# Mutating a nanobody against ribosomal protein uS15

The target is small ribosomal subunit protein uS15 from Borreliella burgdorferi.

Target sequence: MIDKKQKQKIVSEFGKNESDTGSVGVQIALITGRIKYLTEHLKINKKDHSSKRGLLKLVGQRRSLLRYYQKKDLEAYRMLISKLGLRK

Starting nanobody: EVQLVESGGGLVQPGGSLTLSCAASGFTISNYLLAWYRQAPGKKRELVAYINNEGVTGYMKSVKGRFTISRDNAKNSVYLQMNSLRAEDTAVYYCAAISPMPNESYWGQGTLVTVSS

Co-folded model of the target and the binder:
């Protein structure tokens, strides 16, 4: 799980670009951190089907936000995916 | 040239059935976690069903018992058999292959399923 200090760092880094674009960017960054956490958790806890379902829900949610962000501001989207190491 | 292409969507009456297909090209699905998602207008994309590389499946509560996900690694394809369709199943359905590396996944462009009289 992302702790309070990591959450504050993400808000500071991605929220500085402000308004709706910065807000969506923060949400995508937070979800990506949770996906990374659950992926590492599932390497150890392979039979934790509840966490696997949660991971898949977050993957779907992030996809929706990424498509919205891409349509709203392509340049911000490209910067975001580069910073987060995401494809596309 | 990685591609997932959904097919089999269409208009169907309540209580009817459809089979959705998703063909992968440019990569092999064998080691991927495969899933179907759906998105209705004005709603968030939601997980419908998943199947892992060992054949273990999971379903959202509202479709359990009505939908069956399956995979055919030899045909590089994943399927969703949808039975007893309801109006609330109306959505664009998306196939996804989730890479073992968590920052990568492949998505199809979607196929529309409309359940209406």
């Amino acid at each position: 799980m992302i702790d309070k200090k990591q959450k504050q760092k993400i808000v500071s880094e991605f929220g500085k670009n402000e308004s709706d674009t910065g807000s969506v960017g923060v949400q995508i960054a937070l979800i990506t951190g949770r996906i990374k956490y659950l992926t590492e958790h599932l390497k150890i806890n392979k039979k934790d089907h509840s966490s696997k379902r949660g991971l898949l829900k977050l993957v779907g949610q992030r996809r929706s936000l990424l498509r919205y962000y891409q349509k709203k501001d392509l340049e911000a989207y490209r910067m975001l995916i580069s910073k987060l190491g995401l494809r596309k | 040239e990685v591609q997932l292409v959904e097919s089999g969507g269409g208009l169907v009456q309540p209580g009817g059935s459809l089979t959705l297909s998703c063909a992968a090209s440019g990569f092999t699905i064998s080691n991927y976690l495969l899933a179907w998602y759906r998105q209705a207008p004005g709603k968030k994309r939601e997980l419908v069903a998943y199947i892992n590389n060992e054949g273990v499946t999971g379903y959202m509560k509202s479709v359990k018992g009505r939908f069956t996900i399956s995979r055919d690694n030899a045909k590089n394809s994943v399927y969703l058999q949808m039975n007893s369709l309801r109006a609330e199943d109306t959505a664009v359905y998306y196939c996804a292959a989730i890479s073992p590396m968590p920052n990568e996944s492949y998505w199809g462009q979607g196929t529309l399923v409309t359940v209406s009289s």

The site is largely helical. Target Leu56 sits among binder Leu33, Tyr37, Leu47, Tyr50 and Ile98, while the target's Lys52, Arg53, Arg63 and Arg87 add positive charge.

All structures and binding outcomes here come from computation, not measurement. Numbering runs sequentially along each chain, without an antibody scheme. Each variant mutates the baseline, the best binder so far.

## Tyrosine 50 to arginine, tyrosine 106 to glutamate

In the binder's CDR2 loop, Tyr50 rests against target Lys52 and Leu56; in CDR3, Tyr106 meets target Arg87. Does charging both positions compromise binding?

Yes, severely, by prediction. No reliable pose emerges, perhaps partly because target Lys52 repels the arginine.

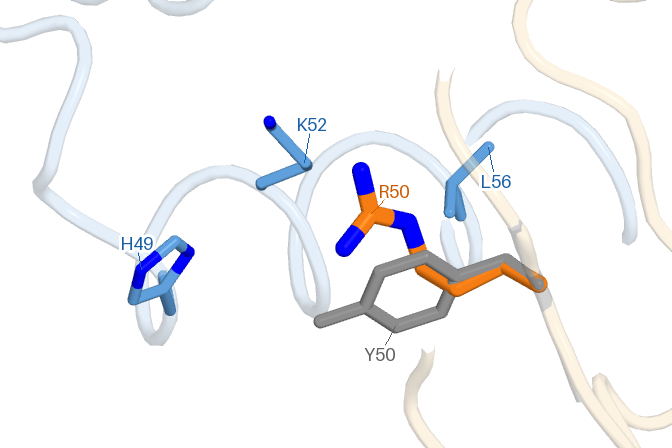
Tyrosine 50 to arginine beside target His49, Lys52 and Leu56, with the old side chain gray, the new orange and the target blue. Here and below, any dashes link polar atoms that lie close in one sampled model; the description keeps to bonds found in a majority of the models.

## Asparagine 31, asparagine 52 and glutamate 104, each to leucine

Asn31 in CDR1 has no steady contact, while Asn52 and Glu104 graze target Lys52 and Arg87, respectively. Is the triple-leucine variant a worse binder?

Yes, it is predicted to be far worse, with no convincing placement. Such faint original contacts do not explain the loss.

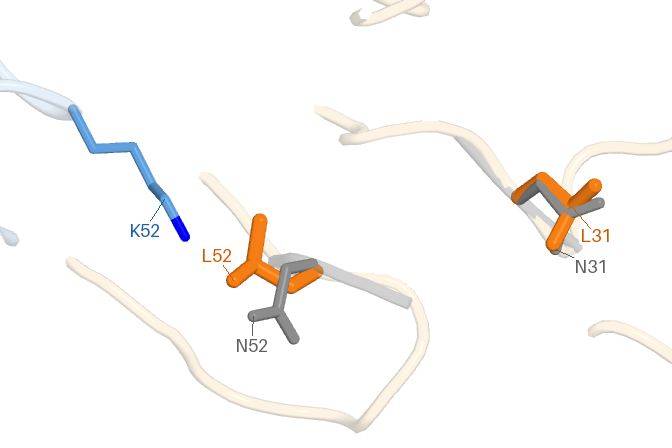
Asparagines 52 and 31 to leucine, with target Lys52.

## Tyrosine 50 to leucine, tyrosine 59 to aspartate, asparagine 103 to aspartate

Tyr50 touches target Lys52 and Leu56, Tyr59's backbone hydrogen-bonds to target Arg53, and Asn103 meets target Leu86. Could these mutations weaken the interaction?

Yes, they are expected to weaken it greatly. Without a dependable pose, the cause remains unclear.

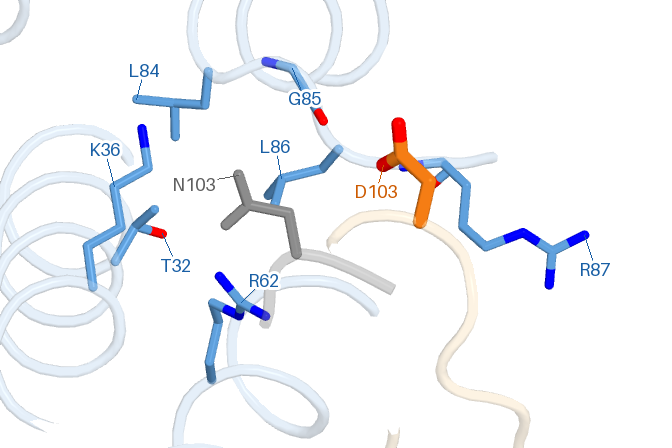
Asparagine 103 to aspartate, with target Arg62, Leu86 and Arg87.

## Asparagine 52 to tyrosine, methionine 101 to phenylalanine, asparagine 103 to leucine

Asn52 grazes target Lys52; in CDR3, Met101 lacks a steady partner and Asn103 meets target Leu86. Does this combination favour or disfavour binding?

It favours predicted binding and becomes the baseline. Tyr52 touches target His49 and Lys52 and hydrogen-bonds to target Arg53's backbone. Phe101 reaches target Lys43, Leu103 covers target Ile35 and Thr39, and Glu104 gains a salt bridge to target Arg87. Added nonpolar packing may help, though no mutation is isolated.

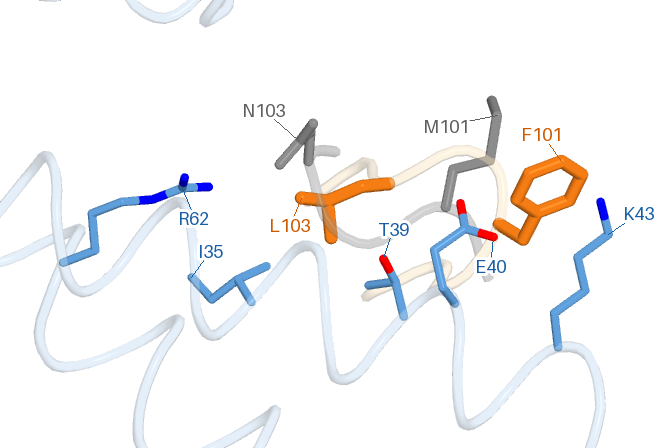
Asparagine 103 to leucine and methionine 101 to phenylalanine, with target Ile35, Thr39 and Lys43.

## Tyrosine 52 to tryptophan, isoleucine 98 to glutamate

Tyr52 contacts target His49, Lys52 and Arg53, and Ile98 in CDR3 leans on target Leu56. Does replacing them compromise binding?

Yes, modelled binding falls sharply, leaving no trustworthy pose. Burying a charge against leucine is a plausible cost.

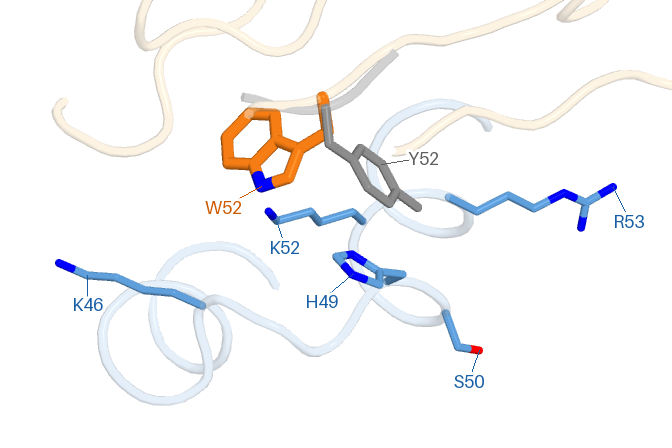
Tyrosine 52 to tryptophan, with target His49, Lys52 and Arg53.

## Proline 100 to leucine, serine 105 to aspartate

In CDR3, Pro100 skims target Thr39 and Leu55, and Ser105 skims target Val59. Is this variant worse than the baseline?

No, it is predicted to bind better, and both mutations are kept. Leu100 still only skims, but Asp105 presses on target Val59 and forms a salt bridge with target Arg62. That pairing may explain the pair's gain.

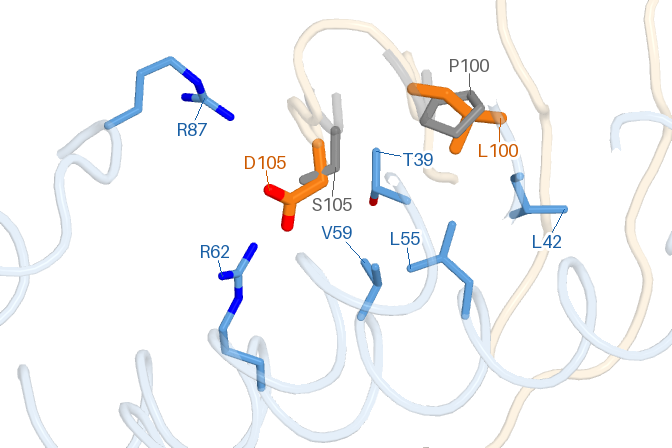
Serine 105 to aspartate and proline 100 to leucine, with target Thr39, Leu55, Val59 and Arg62.

## Glycine 55 to alanine, glycine 58 to asparagine

Neither CDR2 glycine steadily touches the target. Could adding side chains weaken the interaction?

Yes, the computed loss is large, and no clear pose forms. Contacts offer no explanation; one glycine may permit a backbone shape the loop needs.

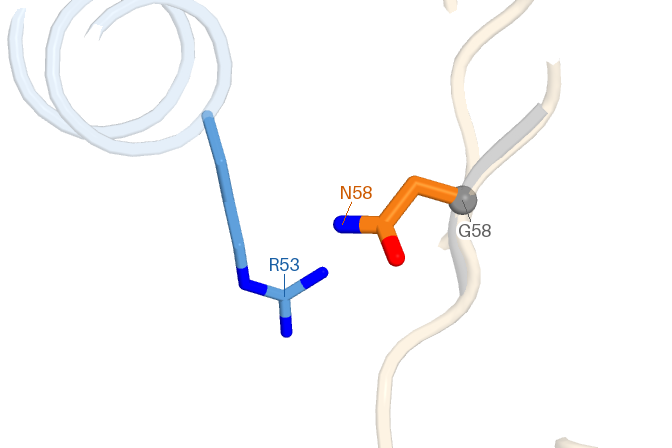
Glycine 58 to asparagine, with target Arg53.

## Asparagine 31 to glycine, tyrosine 52 to isoleucine, phenylalanine 101 to methionine

Asn31 has no steady partner, Tyr52 now hydrogen-bonds to target Lys52, and Phe101 covers target Thr39, Leu42 and Lys43. Do these mutations favour or disfavour binding?

They strongly disfavour it in the prediction, which yields no reliable pose. Losing Phe101's broad ring may contribute.

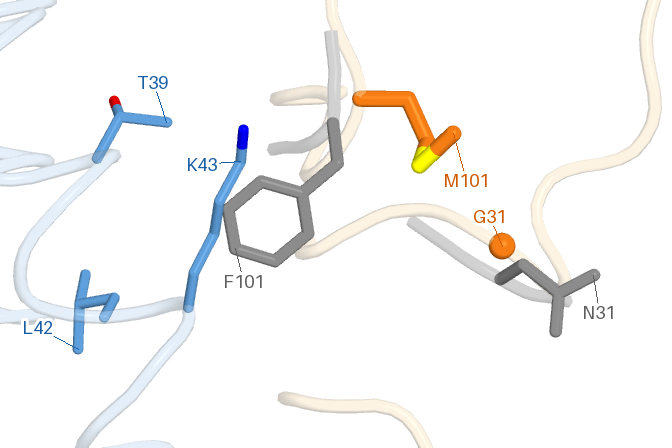
Phenylalanine 101 to methionine and asparagine 31 to glycine, with target Thr39, Leu42 and Lys43.

## Tyrosine 50 to arginine, tyrosine 59 to leucine, tyrosine 106 to phenylalanine

Tyr50 lies against target Arg53 and Leu56, Tyr59's backbone bonds to target Arg53, and Tyr106 meets target Arg87. Does replacing all three compromise binding?

Yes, predicted binding is far poorer and the placement uncertain. Arginine beside a positive patch is again a suspect.

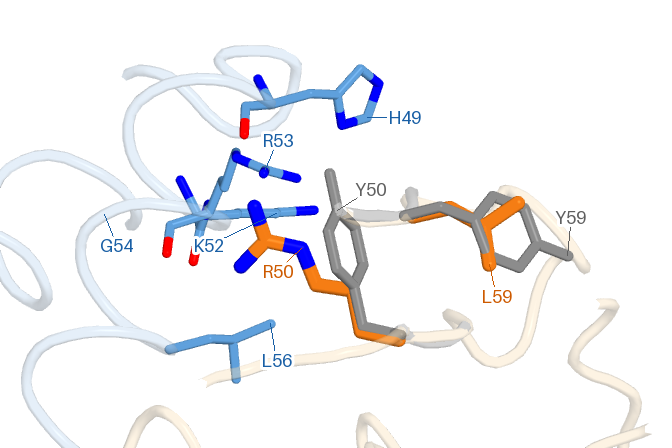
Tyrosine 50 to arginine and tyrosine 59 to leucine, with target Lys52, Arg53 and Leu56.

## Tyrosine 52 to asparagine, glycine 58 to asparagine

Tyr52 touches and hydrogen-bonds to target Lys52, while Gly58 has no steady contact. Is this variant a worse binder?

No, it is computed to be better and becomes the baseline. The restored Asn52 has no lasting contact, but Asn58 hydrogen-bonds to target Arg53 as binder Tyr59 lets go. Framework Leu47 and Arg45 gain contacts with target Arg53 and Gly60, respectively, suggesting a closer fit.

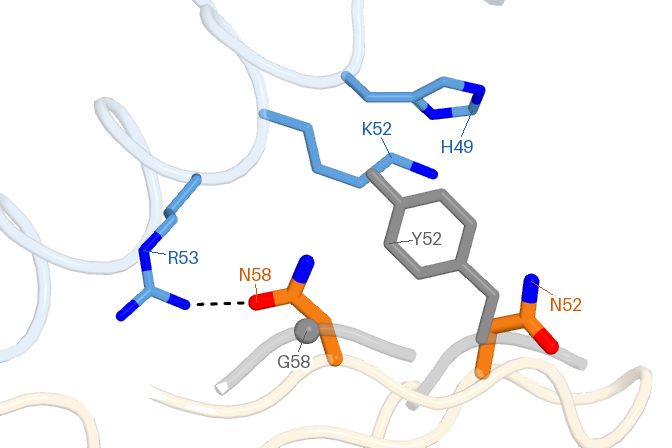
Tyrosine 52 and glycine 58 to asparagine, with target His49, Lys52 and Arg53.

## Isoleucine 98 to tyrosine, phenylalanine 101 to threonine

Ile98 leans on target Leu56, and Phe101 covers target Thr39, Leu42 and Lys43. Could these mutations weaken the interaction?

Yes, they are expected to. Tyr98 hydrogen-bonds to target Thr39 and touches target Leu55, Leu56 and Val59, but Thr101 keeps only target Lys43, and Leu103 loses target Ile35, Leu55 and Val59. The lost packing seems to outweigh the gains.

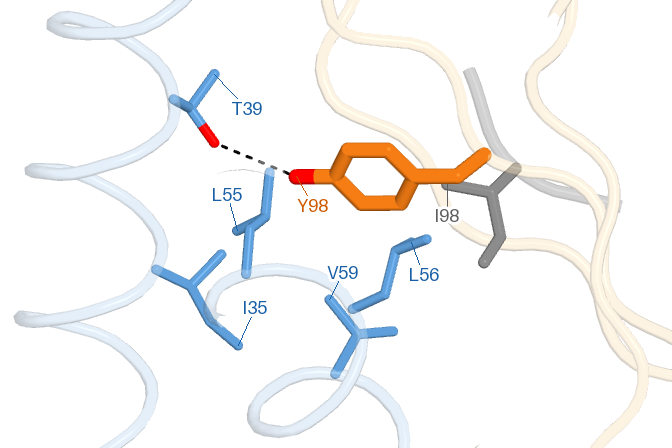
Isoleucine 98 to tyrosine, with target Thr39, Leu55, Leu56 and Val59.

## Tyrosine 50 to valine, asparagine 58 to glutamate, tyrosine 106 to tryptophan

Tyr50 touches target Lys52 and Leu56, Asn58 bonds to target Arg53, and Tyr106 meets target Arg87. Does this variant favour or disfavour binding?

Neither: predicted binding is similar, so the baseline stays. Val50 grazes target Leu56, Glu58 grazes target His49 and Arg53, and Trp106 holds target Arg87. Charge attraction or the larger ring may offset the thinner contacts.

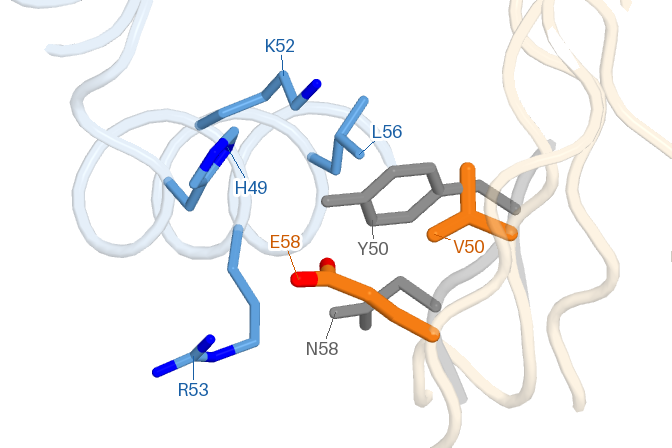
Tyrosine 50 to valine and asparagine 58 to glutamate, with target His49, Lys52, Arg53 and Leu56.

## Isoleucine 98 to arginine, leucine 103 to proline, aspartate 105 to alanine

Ile98 meets target Leu56, Leu103 covers target Ile35, Leu55 and Val59, and Asp105 pairs with target Arg62. Do these mutations compromise binding?

Yes, heavily, by prediction, and no credible pose remains. A buried charge, reduced packing and a missing salt bridge could each contribute.

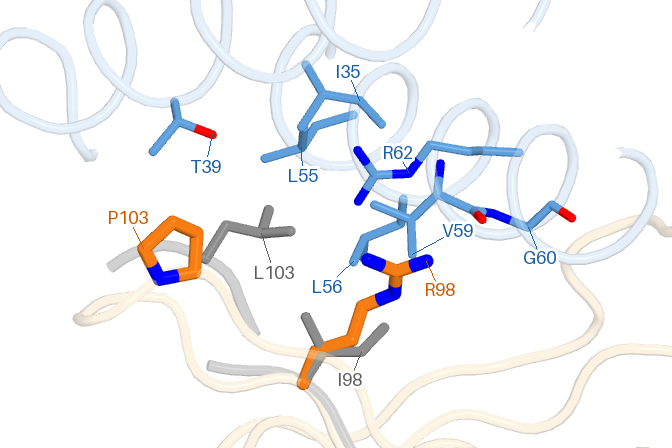
Leucine 103 to proline and isoleucine 98 to arginine, with target Ile35, Leu55, Leu56 and Val59.

## Phenylalanine 101 to proline, leucine 103 to proline

Phe101 covers target Thr39, Leu42 and Lys43, and Leu103 covers target Ile35, Leu55 and Val59. Is the double-proline variant a worse binder?

Yes, it is modelled as worse. Pro101 retains only target Lys43, Pro103 just brushes target Arg62, and Asp105 loses its backbone hydrogen bond to target Arg87. The prolines probably cover less surface and reshape the loop.

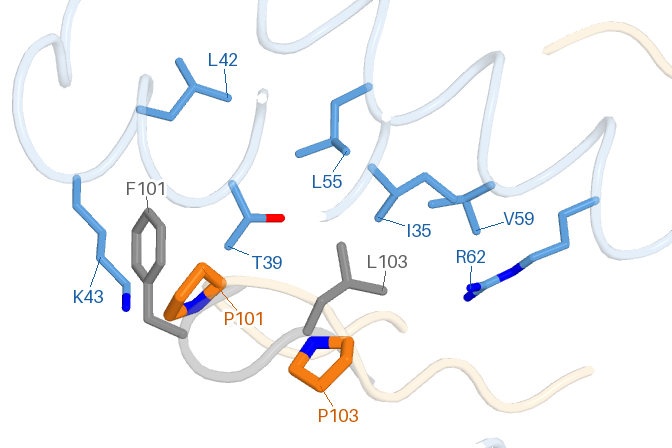
Leucine 103 and phenylalanine 101 to proline, with target Ile35, Leu42, Lys43 and Val59.

## Phenylalanine 101 to isoleucine, tyrosine 106 to valine

Phe101 spans target Thr39, Leu42 and Lys43, and Tyr106 rests on target Arg87. Could removing both rings weaken the interaction?

Yes, weaker binding is predicted. Ile101 reaches only target Lys43, Val106 has no steady contact, and Leu103 slips off target Leu55 and Val59. The smaller side chains apparently lack the reach.

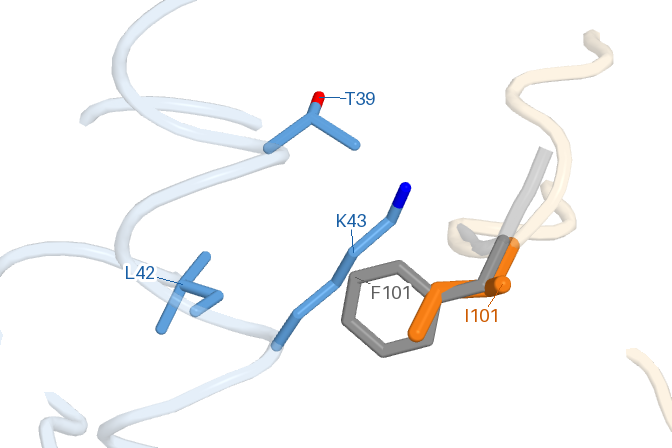
Phenylalanine 101 to isoleucine, with target Thr39, Leu42 and Lys43.

## Asparagine 58 to tryptophan, isoleucine 98 to glutamine

Asn58 hydrogen-bonds to target Arg53, and Ile98 leans on target Leu56. Does this pair favour or disfavour binding?

It strongly disfavours computed binding, with no dependable pose. Bulk at binder position 58 or polarity against target Leu56 may be responsible.

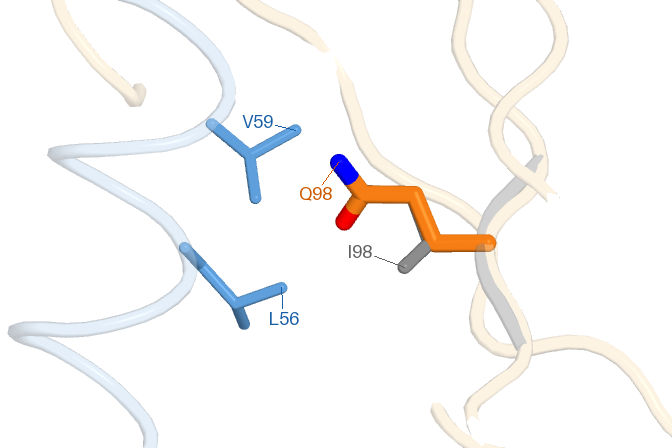
Isoleucine 98 to glutamine, with target Leu56 and Val59.

## The resulting design and what the target wants

The best design carries Asn58, Leu100, Phe101, Leu103 and Asp105. It is predicted to bind far better than the start, through a confidently modelled interface.

Final nanobody: EVQLVESGGGLVQPGGSLTLSCAASGFTISNYLLAWYRQAPGKKRELVAYINNEGVTNYMKSVKGRFTISRDNAKNSVYLQMNSLRAEDTAVYYCAAISLFPLEDYWGQGTLVTVSS

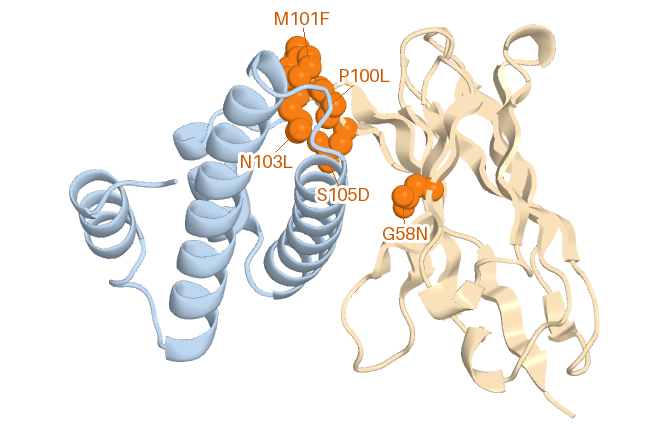
The final complex, with the target pale blue, the binder pale orange and side chains that differ from the start as orange spheres.

The predictions favour a nonpolar cradle for target Leu56, built from binder Leu33, Tyr37, Leu47, Tyr50 and Ile98, with binder Trp107 on target Val59. In CDR3, they favour an aromatic ring at 101 over target Thr39, Leu42 and Lys43, and leucine at 103 against target Ile35, Leu55 and Val59. The target's Arg53, Arg62 and Arg87 appear to suit, respectively, a hydrogen-bonding side chain at binder position 58, an acidic one at 105 and an aromatic one at 106.

The predictions disfavour variants with arginine at binder position 50, charged or polar residues at 98, or smaller residues at 101 and 103. Because every variant combines mutations, these preferences for single positions remain inferences.